# A two-helix minibinder against a response regulator

The target is a response regulator from Actinomycetota, possibly just one domain of it.

Target sequence: MKRRVLVVDDDALTLEILRTILDLEDFAVRTAGDGEAALAAVAEERPDVLVLDVMMPGLTGFEVCSRLRSEPATGDLPIILLTARDGDDDRRVGLECGADAYLIKPFSPLKLIETIRSIDRAAAPAAAEESA

Starting design: SSSSLSEEEREELEKLISFQERLLERARKKIEEAREALENNPNLSEKARERYKLLVKTFEEYKKVFEEELRELRAQQ

Modelled complex:
Amino acid sequence: MKRRVLVVDDDALTLEILRTILDLEDFAVRTAGDGEAALAAVAEERPDVLVLDVMMPGLTGFEVCSRLRSEPATGDLPIILLTARDGDDDRRVGLECGADAYLIKPFSPLKLIETIRSIDRAAAPAAAEESA
Amino acid sequence: SSSSLSEEEREELEKLISFQERLLERARKKIEEAREALENNPNLSEKARERYKLLVKTFEEYKKVFEEELRELRAQQ
Repeated sequence: MKRRVLVVDDDALTLEILRTILDLEDFAVRTAGDGEAALAAVAEERPDVLVLDVMMPGLTGFEVCSRLRSEPATGDLPIILLTARDGDDDRRVGLECGADAYLIKPFSPLKLIETIRSIDRAAAPAAAEESA
Repeated sequence: SSSSLSEEEREELEKLISFQERLLERARKKIEEAREALENNPNLSEKARERYKLLVKTFEEYKKVFEEELRELRAQQ
């Protein structure tokens, strides 16, 4: 069963980069072009991981993240933020909105994949913890 | 460099190298396709032409990141 990844960015080139990277792995990839579309896509079918650009017109990635964290149905959704710059404000707001990770563009494809697998594994029930 | 990798670690390293090699191939194809579109469609709107130019620039930038990571992985062999 493929892991479902929702990728959100208003920049079609960034979506194409992310799809190019993710198509080499066995993911079921959906995309959204803005924050409202992202919220609608999550509500329609909850993904296993959300990859979410910060800088979007309208709802920013920070605002989308905060909204999802405030809802019980999505409060534990694994979220990776993507940002164009490593600024102190972006890091601070990312921690405050509750994202699980963030990456600075241009990002390492291996770090992106590793982060998705790490975050997805942490969100799933730990089999070893439940076996005892 | 590591003087001793387990068999499991060597196998994982080989998988990561293969992933990066395939990713580089896909990036090269995207760049080539965009350049061919620019060359073969002289009637593209200015907006469409600028989009293809940005695609080439963006994928070239990411290709450099992919190449550097591949170099780092191969140094671990």

The 77-residue binder lays two helices across the target. On helix 1, Phe19 and Leu23 cover a largely nonpolar patch that includes target Leu24 and Pro109, while Lys30 forms a salt bridge with target Glu16. Helix 2 runs from target Leu13, past Ile17, to the stretch between Pro106 and Leu110.

Every structure and binding outcome here is computed, and none has been measured. Each variant changes binder residues in the parent, the best design so far, and is judged against it.

## Helix 2 and its neighbors

Problem: What does methionine in place of Glu61 do?

Solution: It is predicted to be neutral, and the parent stays. Glutamate only grazes target Pro106; methionine rests against it, to no evident benefit.

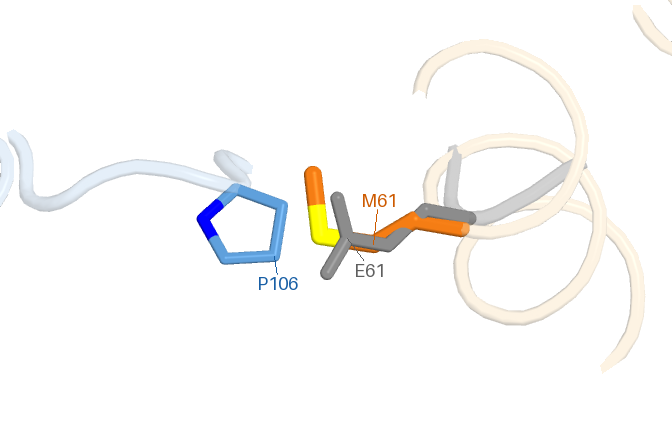
Methionine in place of Glu61 near target Pro106, with the old side chain gray, the new one orange and target residues blue. These views use one predicted model apiece and draw its polar contacts as dashes; the text follows the consensus of the predictions, so the two can differ.

Problem: How about tryptophan in place of Tyr62?

Solution: The prediction is again neutral, so tyrosine remains. Both rings contact target Ile17, Pro106 and Phe107, suggesting that tyrosine already covers this surface. Binder Leu16 also gains contact with target Leu110.

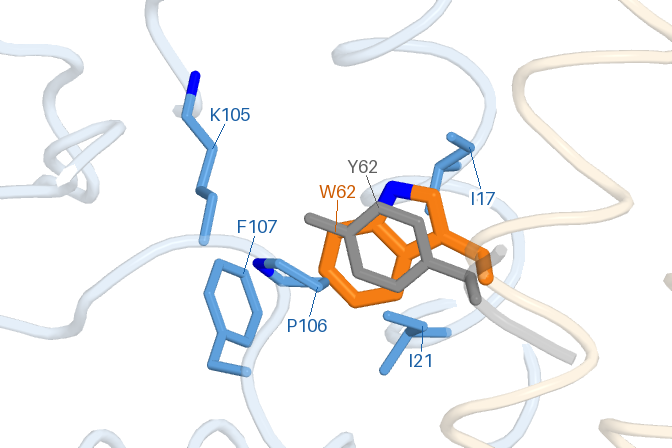
Tryptophan in place of Tyr62, with target Ile17, Pro106 and Phe107.

Problem: What follows from histidine in place of Lys30, tryptophan in place of Thr58 and tyrosine in place of Phe66?

Solution: The trio is predicted to be strongly deleterious and is dropped. No reliable binding arrangement emerges. Mostly uncharged histidine could forfeit the salt bridge to target Glu16, and tryptophan could crowd target Leu13 and Ile17, which threonine only brushes. Neither explanation is tested separately.

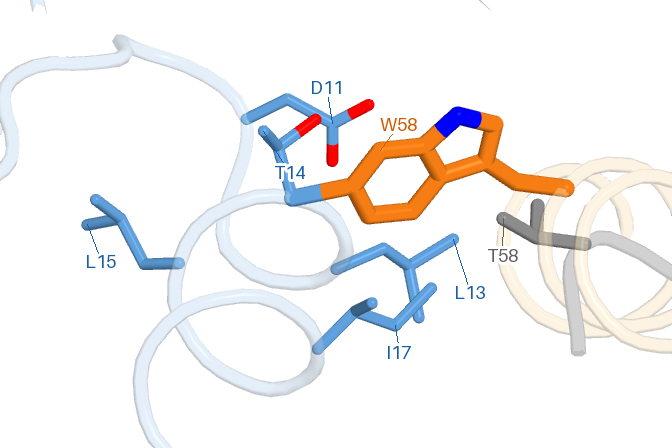
Tryptophan in place of Thr58, with target Asp11, Leu13 and Ile17.

Problem: And tyrosine in place of Phe66 alone?

Solution: In this parent it is predicted to be deleterious, so phenylalanine stays. The original ring lies against target Ile21 and Pro109. Tyrosine adds only a hydroxyl, but the variant's placement is too uncertain to show what that group does.

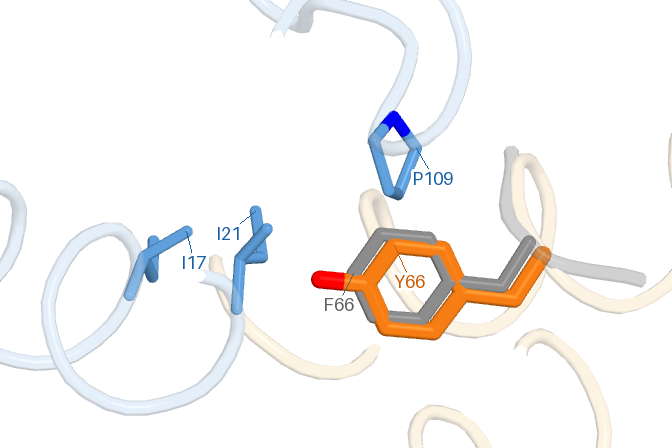
Tyrosine in place of Phe66, with target Ile17, Ile21 and Pro109.

Problem: How does arginine in place of Leu54 fare?

Solution: It is predicted to be beneficial and gives a new parent. Arginine keeps leucine's contact with target Leu13 and adds a salt bridge to target Asp11. A long stem with a positive tip seems well suited to a nonpolar residue beside an acid.

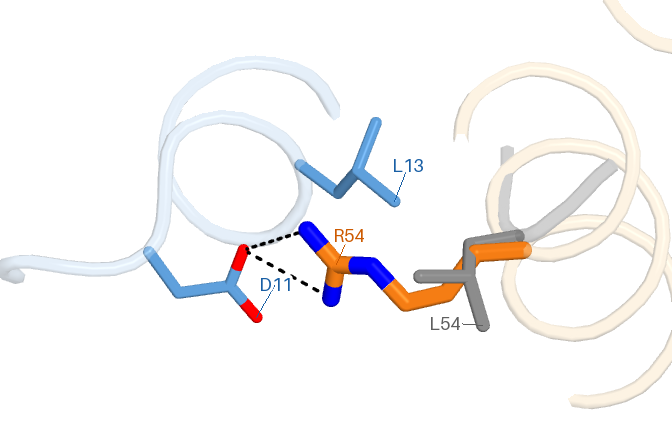
Arginine in place of Leu54, with target Asp11 and Leu13.

## Helix 1 and the target's Glu16–Glu25 face

Problem: What happens with alanine in place of both Glu11 and Glu14, plus leucine in place of Phe19?

Solution: The set is predicted to be deleterious and is discarded. Neither glutamate has a stable target contact. Leucine keeps target Leu24 but loses Glu25 and Leu110. Other contacts shift too: binder Glu12 pairs with target Arg117, while binder Arg54 leaves target Leu13. No single cause is isolated.

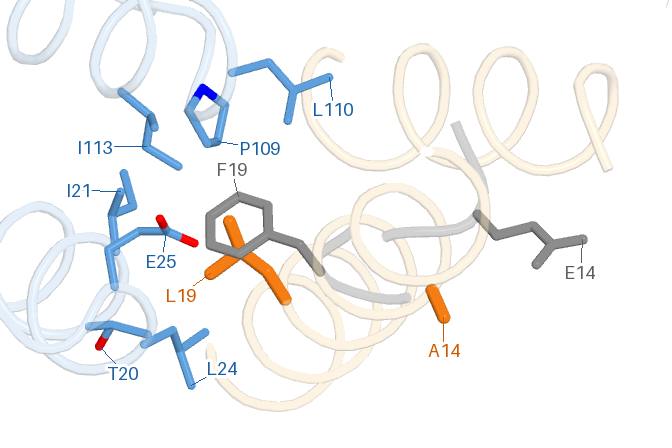
Leucine in place of Phe19 and alanine in place of Glu14, with target Leu24, Glu25 and Leu110.

Problem: What about lysine in place of Phe59?

Solution: A strongly deleterious prediction leaves the parent standing. Phenylalanine lies across target Glu16 and Ile17, whereas the lysine variant cannot be placed with confidence. Despite the nearby acid, this spot probably needs a broad nonpolar surface more than a charge.

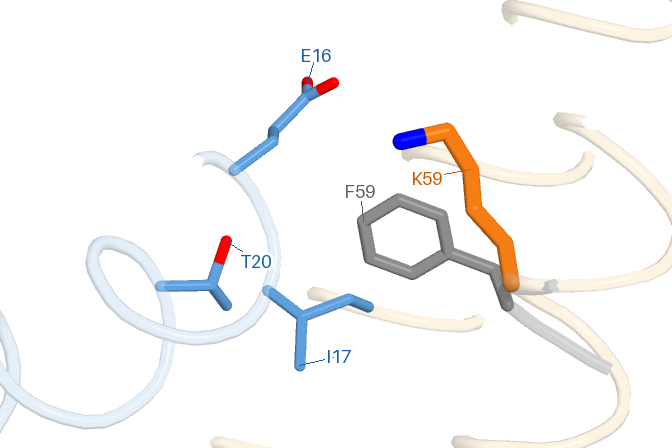
Lysine in place of Phe59, laid onto the parent's pose, with target Glu16, Ile17 and Thr20.

Problem: What comes of histidine in place of Arg26, arginine in place of Lys29 and tyrosine in place of Phe66?

Solution: Together they are predicted to be strongly beneficial, and all three carry forward. Arg26 touches target Thr20 and Leu24 and pairs with Asp23; histidine instead sits against target Glu16 and Thr20. Position 29 has no lasting contact either way. Tyr66 keeps target Pro109 but loses Ile21, which binder Phe19 picks up.

Since Tyr66 alone is unfavorable in an earlier parent, its effect may depend on its surroundings. The credit belongs to the combination.

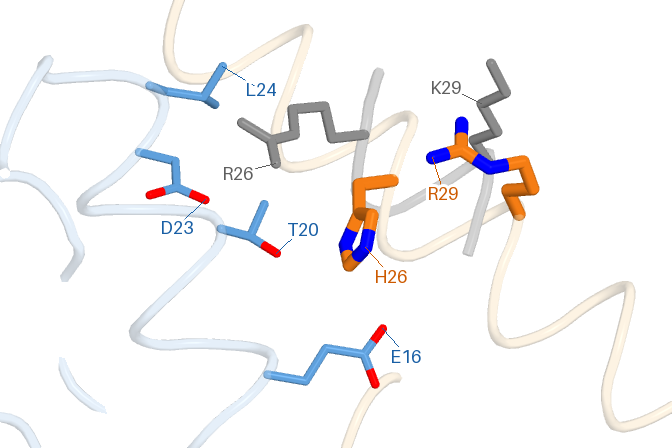
Histidine in place of Arg26 and arginine in place of Lys29, with target Glu16, Thr20, Asp23 and Leu24.

Problem: Does alanine in place of Glu14 matter on its own?

Solution: It is predicted to be neutral and is not kept. Neither side chain engages the target consistently.

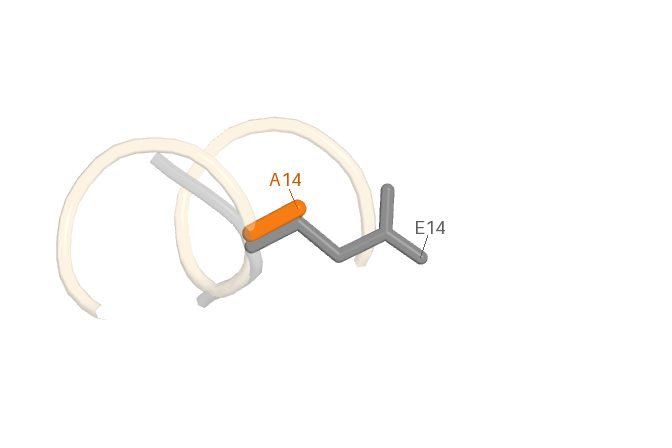
Alanine in place of Glu14, with no target residue close enough to draw.

Problem: What is the effect of arginine in place of Lys30?

Solution: This change is predicted to be beneficial, and the variant becomes the parent. Arginine preserves the salt bridge to target Glu16 and also packs against it, while binder His26 gains a hydrogen bond to the same acid. Arginine's broad, flat tip may help organize this cluster.

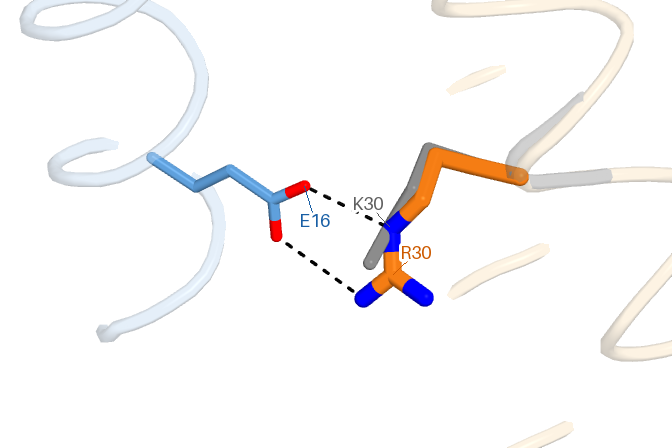
Arginine in place of Lys30, with target Glu16.

Problem: How does glutamine in place of His26 compare?

Solution: It is predicted to be deleterious, so histidine stays. Glutamine retains target Thr20 but loses both the packing and the hydrogen bond with Glu16. Being polar is apparently not enough; the ring's geometry may matter.

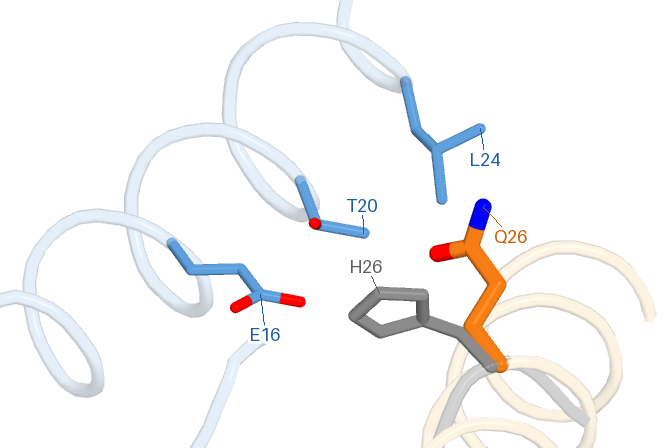
Glutamine in place of His26, with target Glu16, Thr20 and Leu24.

## The target's Pro106–Leu110 stretch and the interface edges

Problem: What results from alanine in place of Leu16, phenylalanine in place of Tyr62 and threonine in place of Val65?

Solution: The combination is predicted to be strongly deleterious and is set aside. Alanine loses a faint contact with target Leu110, and phenylalanine keeps tyrosine's partners. Threonine only skims target Pro106, where valine sits snugly. Adding polarity there may hurt, though the changes cannot be separated.

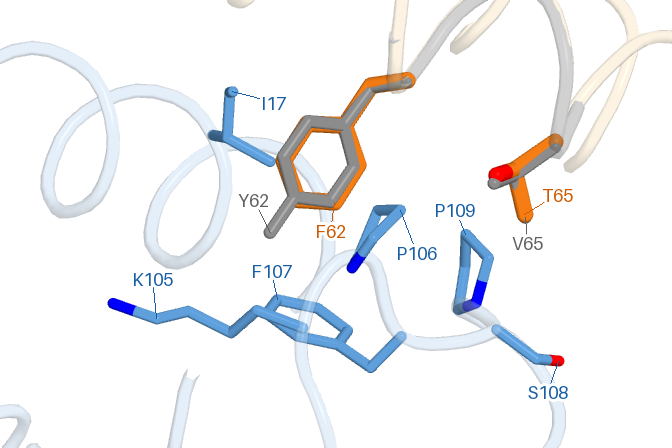
Phenylalanine in place of Tyr62 and threonine in place of Val65, with target Ile17 and Lys105 through Pro109.

Problem: What about phenylalanine in place of Leu16, with leucine in place of both Phe19 and His26?

Solution: This variant is also predicted to be strongly deleterious, and the parent holds. Phe16 gains packing on target Leu110, but Leu19 loses target Glu25, Pro109 and Leu110. Leu26 leaves target Thr20 and cannot hydrogen-bond to Glu16. Either retreat could contribute.

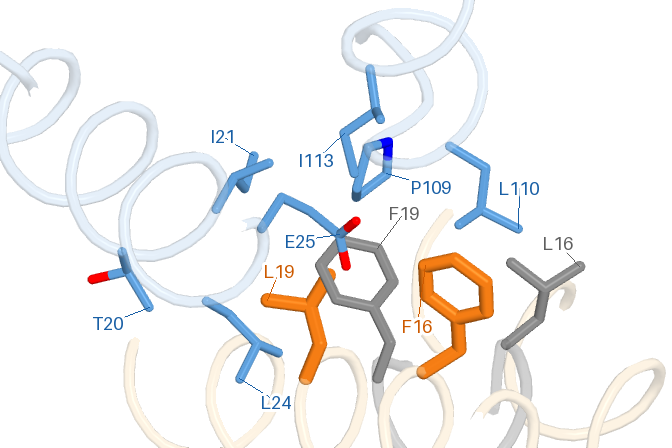
Leucine in place of Phe19 and phenylalanine in place of Leu16, with target Ile21, Leu24, Glu25, Pro109 and Leu110.

Problem: What does aspartate in place of Glu69 do?

Solution: The predicted effect is neutral, and glutamate remains. The shorter acid packs less against target Ser108 but still hydrogen-bonds to it and touches Leu110, which seems sufficient.

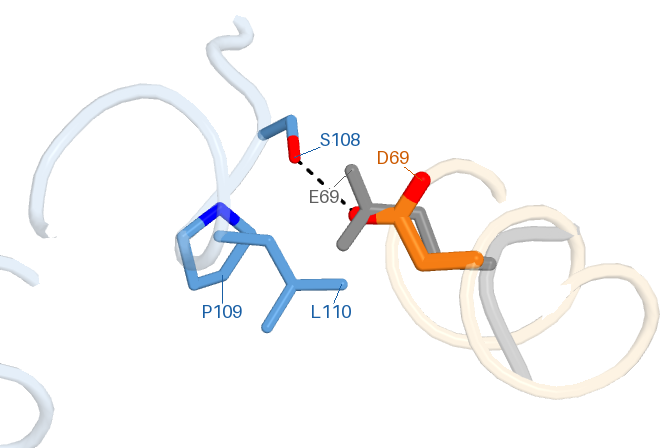
Aspartate in place of Glu69, with target Ser108, Pro109 and Leu110.

Problem: How does tyrosine in place of Arg30 fare?

Solution: It is predicted to be strongly deleterious, so arginine stays. A hydrogen bond replaces the salt bridge to target Glu16, and binder His26 and Phe59 both stop packing on that acid. Losing the positive charge appears to loosen the whole cluster.

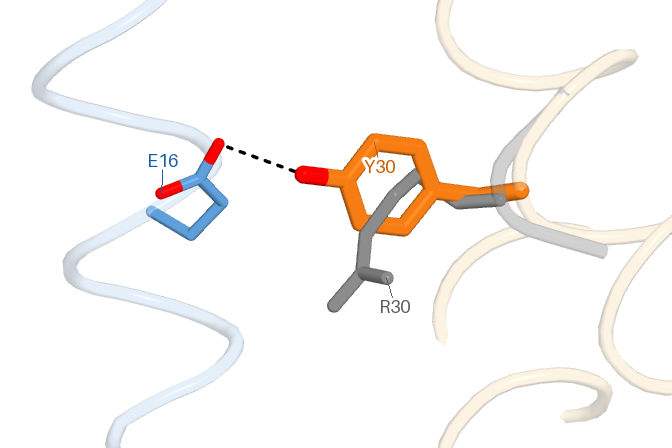
Tyrosine in place of Arg30, with target Glu16.

Problem: What happens with leucine in place of Phe19, serine in place of Gln20 and valine in place of Leu73?

Solution: Overall the set is predicted to be neutral and is not adopted. Leu19 keeps only target Leu24 and Glu25, serine loses glutamine's marginal contacts, and valine hardly reaches target Leu110. Binder Glu69 gains a hydrogen bond to that leucine's backbone, perhaps compensating. Phe19 is therefore not always indispensable.

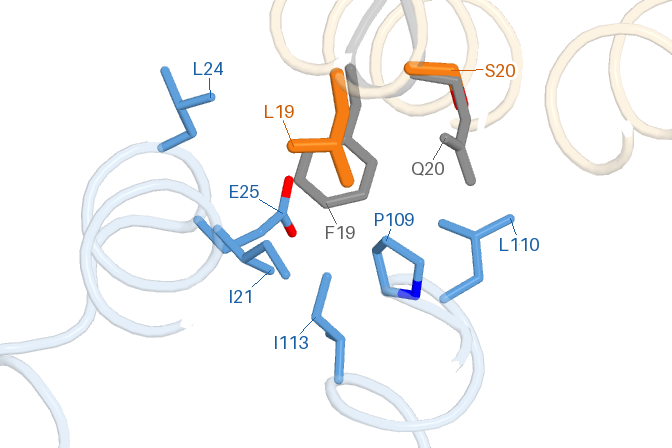
Leucine in place of Phe19 and serine in place of Gln20, with target Leu24, Glu25, Pro109 and Leu110.

Problem: What about isoleucine in place of Glu61?

Solution: Like methionine, it is predicted to be neutral, and the parent stays. Glutamate already rests on target Pro106 in this parent, and isoleucine simply does the same.

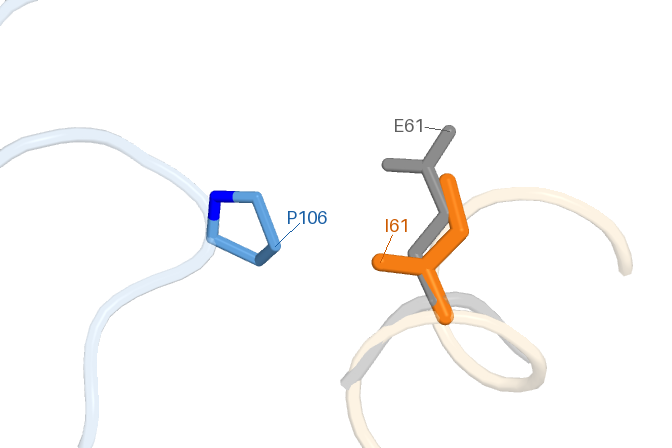
Isoleucine in place of Glu61, with target Pro106.

## What this target wants

The best design carries His26, Arg29, Arg30, Arg54 and Tyr66. It is predicted to bind far better than the start, with a confidently modelled interface.

Final design: SSSSLSEEEREELEKLISFQERLLEHARRRIEEAREALENNPNLSEKARERYKRLVKTFEEYKKVYEEELRELRAQQ

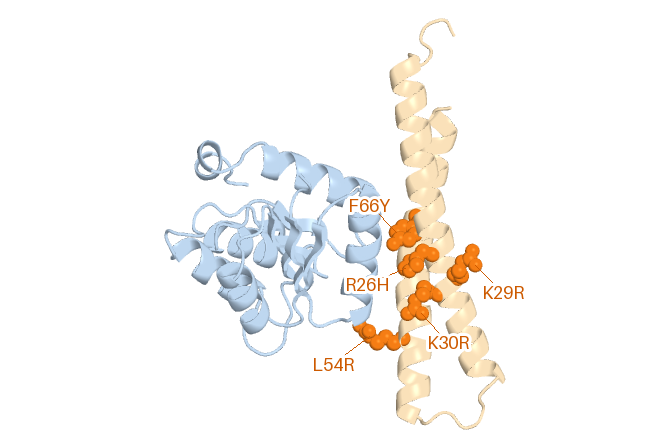
The final complex, with the target pale blue, the binder pale orange and side chains that differ from the start as orange spheres.

The predictions favor complementing two target acids. Asp11 suits arginine at binder position 54, which also covers target Leu13. Glu16 suits arginine at binder position 30, supported by histidine at 26.

They also favor keeping the binder's nonpolar face: Phe19 and Leu23 over target Ile21, Leu24 and Pro109, Phe59 over target Ile17, and an aromatic ring at 62 with Val65 against target Pro106. Either acid at binder position 69 can hydrogen-bond to target Ser108, while positions 14 and 61 tolerate the changes tried.

The changes they disfavor most clearly are lysine at 59, tyrosine at 30 and glutamine at 26. Tyrosine at 66 calls for caution, since it is favored only alongside His26 and Arg29.